Minibinder variants against RuvC

The target was the crossover junction endodeoxyribonuclease RuvC from Betaproteobacteria.

Target sequence: MRILGIDPALRVSGFGVIEVQGQRLNYIASGTIETGGTEISVPQRLATLYAGIREVVDLYKPDAASMEQVFLNVNPRSTLLLGQARGAAIASLVSGGLPMVEFSALEVKKAIVGSGRASKSQVQEMVKRLLKLNKVAGTDASDALAVAICAAHHRELNERLQQFR

Starting binder sequence: SNAKDGEIRRRRFKHGPALVEMIAERVGEYWDIDLYFRDADGNHLFRIKIHGPDSDYDRPASRN

In silico complex, binder last:
Amino acid sequence: MRILGIDPALRVSGFGVIEVQGQRLNYIASGTIETGGTEISVPQRLATLYAGIREVVDLYKPDAASMEQVFLNVNPRSTLLLGQARGAAIASLVSGGLPMVEFSALEVKKAIVGSGRASKSQVQEMVKRLLKLNKVAGTDASDALAVAICAAHHRELNERLQQFR
Amino acid sequence: SNAKDGEIRRRRFKHGPALVEMIAERVGEYWDIDLYFRDADGNHLFRIKIHGPDSDYDRPASRN
Repeated sequence: MRILGIDPALRVSGFGVIEVQGQRLNYIASGTIETGGTEISVPQRLATLYAGIREVVDLYKPDAASMEQVFLNVNPRSTLLLGQARGAAIASLVSGGLPMVEFSALEVKKAIVGSGRASKSQVQEMVKRLLKLNKVAGTDASDALAVAICAAHHRELNERLQQFR
Repeated sequence: SNAKDGEIRRRRFKHGPALVEMIAERVGEYWDIDLYFRDADGNHLFRIKIHGPDSDYDRPASRN
């Protein structure tokens, strides 16, 4: 089962692709989608992000997608712009027929490090270790890989619970 | 693969309505790939940057 994680943003979004086979996690790829320079409008950036996510889906053909939830009580200006980017990303994933699951920041941190109070750098370092990478991926790519791993862990738990029926 | 550290590969191809230029650099056992997507007039649309293992740098050209 191949899982795509997305860390959306207006200018630079992260993506991460992992393969899940039983309890094994295999790194496939990670990187960024960059919507262009300072001169393009927000509507054009959203359209570009939409198109870029469709290209990543076409390249890697994941079976499922995952994304981190956003809390409504954070900084309002950055939250509104992030919400627009998230909307474009979700629309792109769902329009391609991809089942998608969202996780809270707490759920992602607990799944990766075992603690909801972990720092971003602790999460990024553990992503490197879990996927056996030679170096920590860039910030956006690491965050996208983290939510993909979180999705893999929740899938494994659901399979085990079904076995105990 | 037999790709050497620092090796550069370049390709150009069409993908749907976009023209794509791929530039890949070998970094250890991975490729660092830039995909520049342009419209028919040559205007920049977006860039995808990829870090991934050796076997997959050609996939964008054979996408079905």

All structures and binding outcomes described here were computed, not measured.

Round 1 put phenylalanine in place of the binder's His15, alanine in place of Ile48, tyrosine in place of His51 and lysine in place of Arg63. Computed binding fell far below that of the start, which remained the current lead. His15 had hydrogen-bonded to target Glu55, Ile48 had rested on target Phe15 and Val56, and His51 had paired backbones with target Ser30. The variant could not be placed reliably, and no single mutation could be blamed.

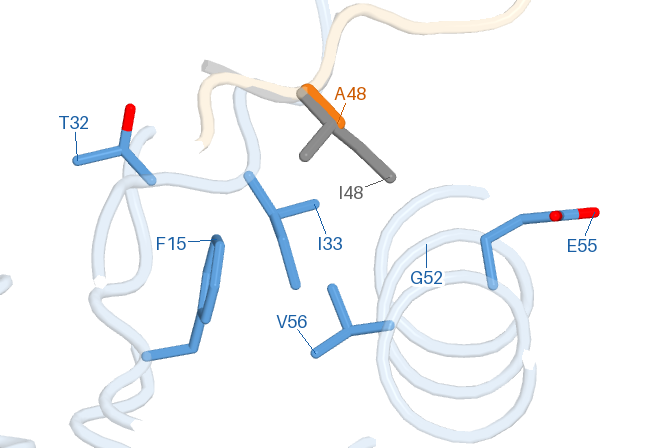
Alanine in place of Ile48, overlaid on the earlier pose near target Phe15 and Val56, with the old side chain gray, the new one orange and target residues blue. These views use one predicted model apiece and draw its polar contacts as dashes; the description keeps to bonds found in a majority of the models.

Round 2 combined methionine in place of both Arg26 and Arg63, asparagine in place of Tyr30 and threonine in place of Arg47. The set was predicted to weaken binding. Losing Tyr30's ring against target Tyr27 or Arg47's salt bridge to target Glu34 may have contributed, but the modelled complex was too uncertain to tell.

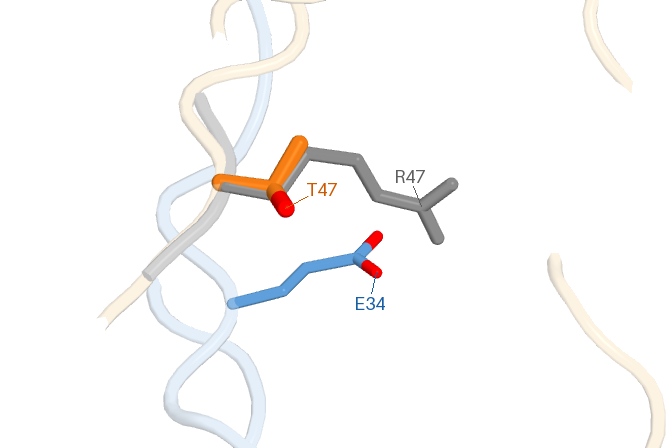
Threonine in place of Arg47, beside target Glu34.

Round 3 tried tyrosine in place of Ala18, on the second strand. This variant was predicted to bind far more tightly and became the current lead. Alanine had made no lasting contact, whereas the larger ring reached target Glu55. Binder Leu45 also gained a backbone hydrogen bond to target Gly36, suggesting that the pairing between the chains had lengthened.

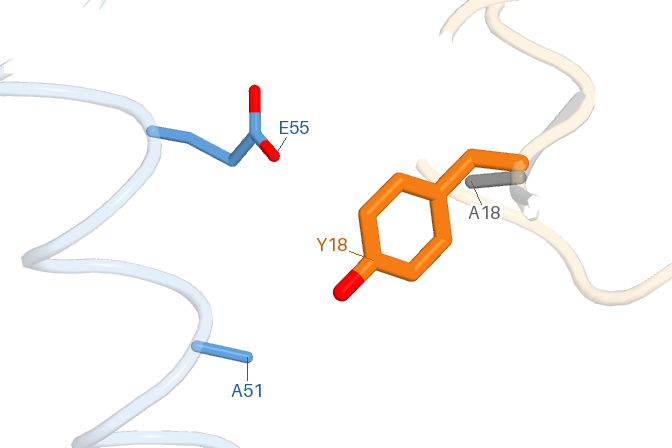
Tyrosine in place of Ala18, near target Ala51 and Glu55.

In round 4, methionine in place of Arg59 left computed binding about the same and was not kept. Neither side chain at this helix position engaged the target consistently.

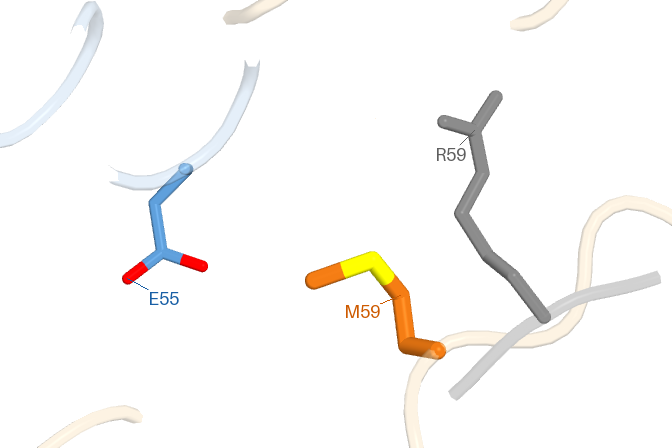
Methionine in place of Arg59, with target Glu55 and the old binder overlaid on the new pose.

Round 5 introduced glutamine in place of Ile50, on the fourth strand, and was predicted to be very damaging. Isoleucine had lightly brushed a patch including target Phe15, Leu59 and Tyr60. Glutamine hydrogen-bonded to that tyrosine, but binder Tyr30 and His51 lost their packing against target Tyr27. A polar amide probably suited this largely hydrophobic patch poorly.

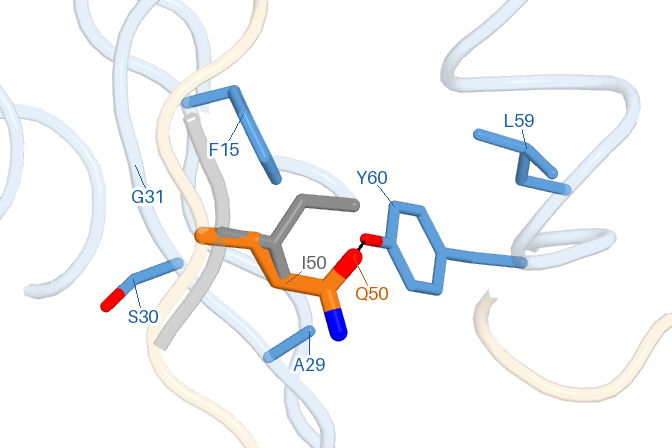
Glutamine in place of Ile50, among target Phe15, Leu59 and Tyr60.

Round 6 brought alanine in place of Tyr18, serine in place of Phe37, lysine in place of Arg47 and methionine in place of Lys49. Computed binding dropped sharply, and no dependable pose emerged. The first two mutations removed rings that had lain against target Glu55, one undoing round 3. The others altered residues whose backbones paired with target Glu34 and Thr32. Their separate costs were unresolved.

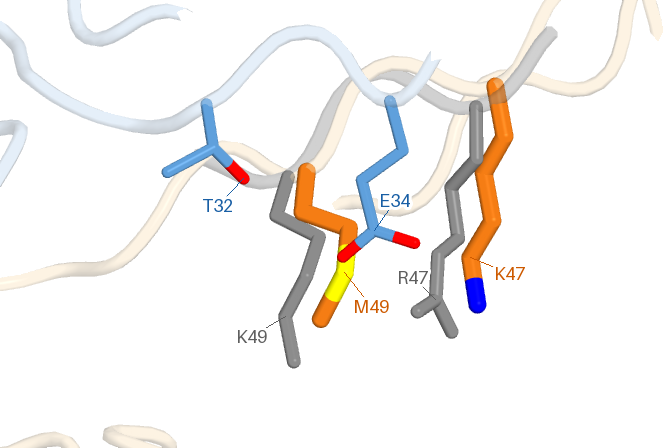
Methionine in place of Lys49 and lysine in place of Arg47, with target Thr32 and Glu34.

Round 7 tested aspartate in place of Tyr30, on the third strand. It was predicted to be tolerated, without gain, and the tyrosine stayed. Packing against target Tyr27 and Leu133 gave way to a glancing contact with target Asn134, so the ring appeared dispensable.

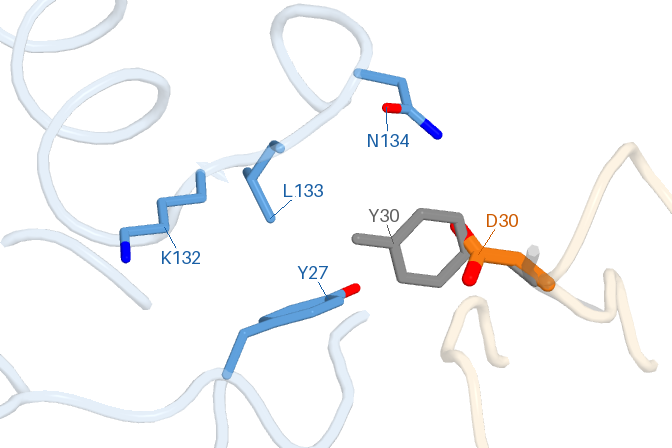
Aspartate in place of Tyr30, near target Tyr27, Leu133 and Asn134.

Round 8 put leucine in place of Asp56, in the helix. The mutation was expected to help and was carried forward. Aspartate had grazed target Ile28 and Tyr60, and leucine likewise only grazed target Leu59 and Tyr60. However, binder Ile50 now settled against target Phe15 and Tyr60, so the benefit may have been indirect.

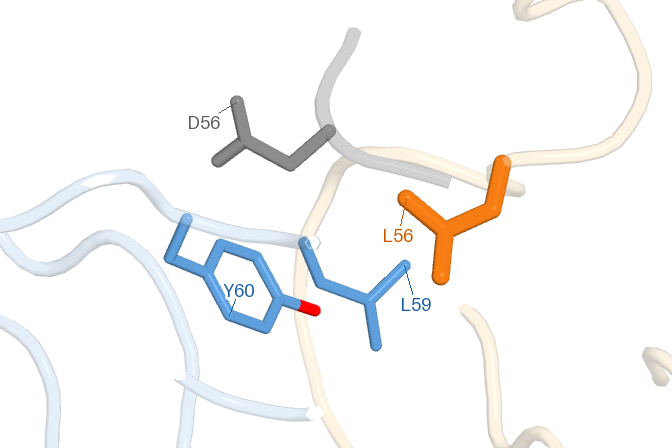
Leucine in place of Asp56, near target Leu59 and Tyr60, with the old binder overlaid on the new pose.

With phenylalanine in place of Ile48, the round 9 variant was predicted to bind far more weakly. Isoleucine had fitted against target Phe15 and Val56 from the fourth strand, and its replacement yielded no convincing complex. Both side chains are hydrophobic, so the ring's size or shape was the likelier problem.

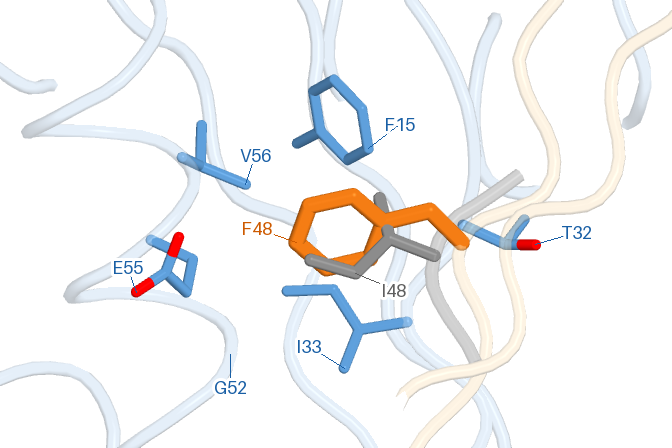
Phenylalanine in place of Ile48, with target Phe15, Ile33 and Val56.

Round 10, glutamine in place of the binder's Gly52, made little difference to computed binding, and the current lead stood. Where glycine had made only faint contact, glutamine lay against target Ala29 and hydrogen-bonded to target Tyr60. Binder Ile50 lost the packing it had gained in round 8, perhaps cancelling the benefit.

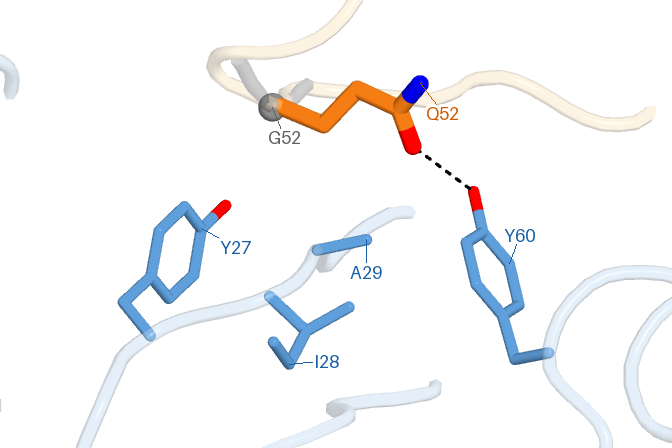
Glutamine in place of binder Gly52, near target Ala29 and Tyr60.

Round 11 combined threonine in place of Arg47, glutamine in place of Gly52, glutamate in place of Leu56 and valine in place of Pro60. Together they were predicted to strengthen binding, and all four entered the current lead. Thr47 gave up the salt bridge to target Glu34 but kept the backbone hydrogen bond, while binder Lys49 took over the charge pairing. Gln52 repeated its round 10 contacts, and Ile50 again lost its packing.

In the binder's helix, Glu56 leaned on target Ile28, Val60 skimmed target Leu59 and Tyr60, and Arg59 came to rest against those same two residues. No one mutation could take the credit, and Gln52 alone had been neutral. Thr47 had also appeared in round 2, a reminder that a combination's outcome need not apply to each member.

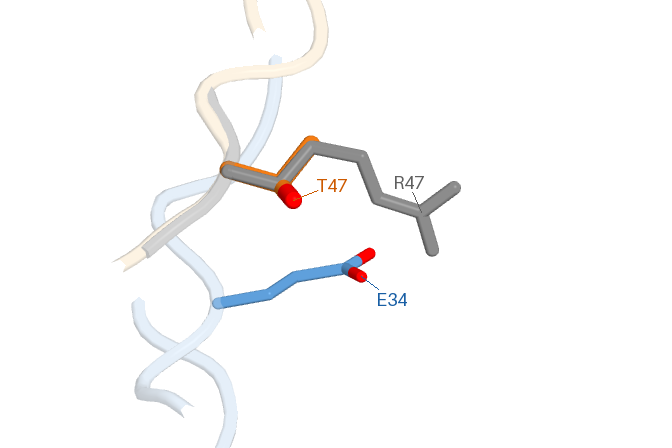
Threonine in place of Arg47, with target Glu34.

Round 12 placed leucine in place of His44, in a loop. Computed binding held level, and the mutation was dropped. Histidine had only just reached target Gly36 and leucine made no regular contact, suggesting a peripheral position.

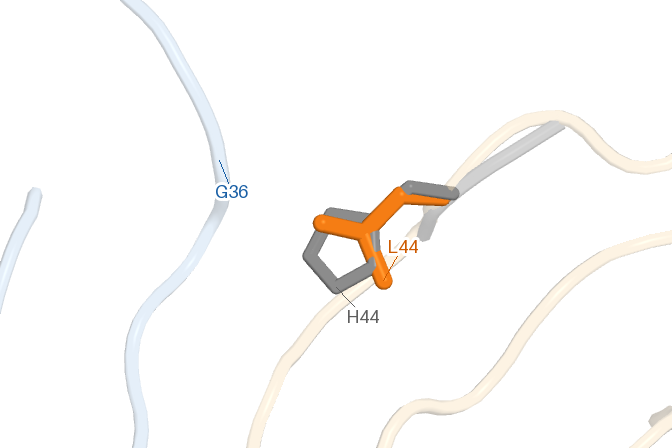
Leucine in place of His44, with target Gly36.

In round 13, phenylalanine in place of Tyr18 was predicted to be tolerated but no better, so tyrosine remained. Either ring lay against target Glu55, implying that the hydroxyl had added little in round 3.

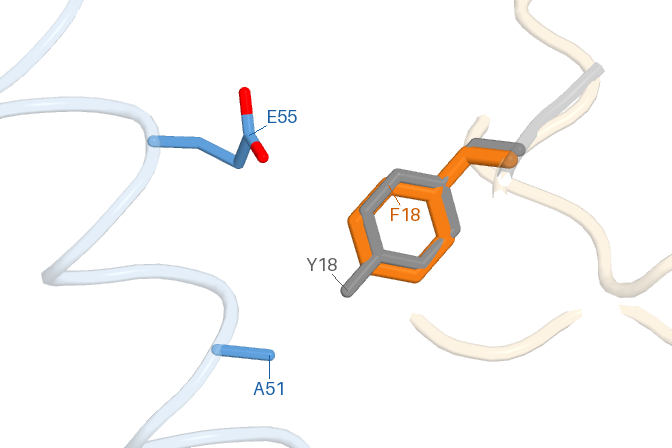
Phenylalanine in place of Tyr18, near target Ala51 and Glu55.

Round 14 tried tryptophan in place of His51. It was expected neither to help nor to hurt and was not adopted. The backbone hydrogen bonds to target Tyr27 and Ser30 persisted, and the larger ring extended its packing from target Tyr27 to Leu133, Lys135 and Ala137. Binder Arg63 also came near target Lys61, where repulsion may have offset the added contact.

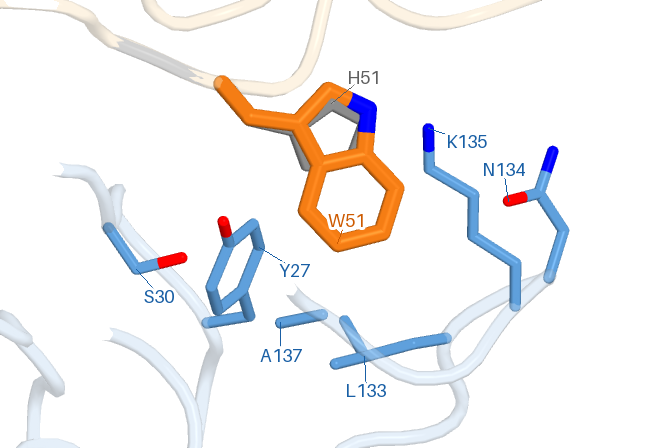
Tryptophan in place of His51, among target Tyr27, Leu133, Lys135 and Ala137.

Arginine in place of Lys49, in round 15, left computed binding essentially unchanged, and lysine was retained. Both paired backbones with target Thr32 and formed a salt bridge with target Glu34, so either positive side chain seemed to serve.

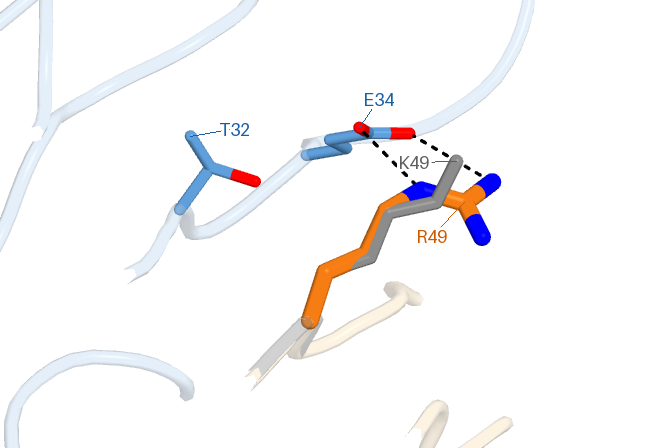
Arginine in place of Lys49, beside target Thr32 and Glu34.

Round 16 put arginine in place of Phe46, on the fourth strand, and computed binding went down. Phenylalanine had covered Thr48, Ala51, Gly52 and Glu55 on the target's helix. Arginine still lay against the first two and formed a salt bridge with the glutamate, which now met binder Ile48 and lost binder Tyr18. The charge pair apparently did not repay the lost aromatic packing.

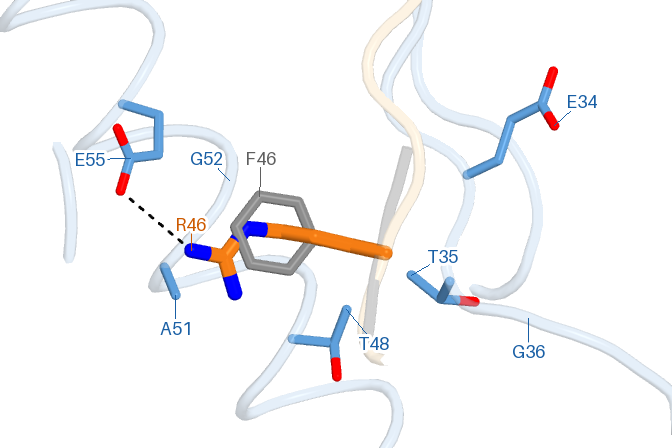
Arginine in place of Phe46, with target Thr48, Ala51, Gly52 and Glu55.

The best design overall came from round 11 and was predicted to bind far more tightly than the start, with a confidently modelled interface. Its new residues were Tyr18, Thr47, Gln52, Glu56 and Val60.

Final binder sequence: SNAKDGEIRRRRFKHGPYLVEMIAERVGEYWDIDLYFRDADGNHLFTIKIHQPDSEYDRVASRN

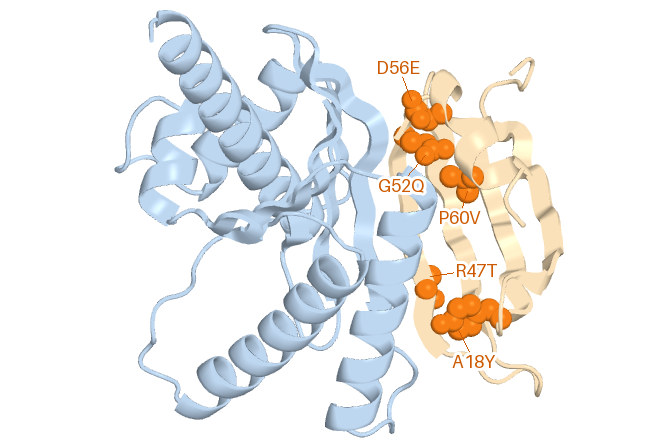
The final complex, with the target pale blue, the binder pale orange and side chains that differ from the start as orange spheres.

The predictions favored a binder strand that paired its backbone at positions 47, 49 and 51 with target Glu34, Thr32 and Ser30, with a positive side chain within reach of that glutamate. Against the target's helix around Glu55, they favored aromatic rings: tyrosine or phenylalanine at binder position 18 and phenylalanine at 46, alongside Phe37, which was never changed alone. Isoleucine suited binder positions 48 and 50, near target Phe15. Binder Thr47, Gln52, Glu56 and Val60 were favored as a set, while positions 30, 44 and 51 each accepted another side chain. The mutations to avoid were a bulky ring at 48, a polar amide at 50 and arginine at 46, the last two predicted to weaken binding despite making a new hydrogen bond or salt bridge.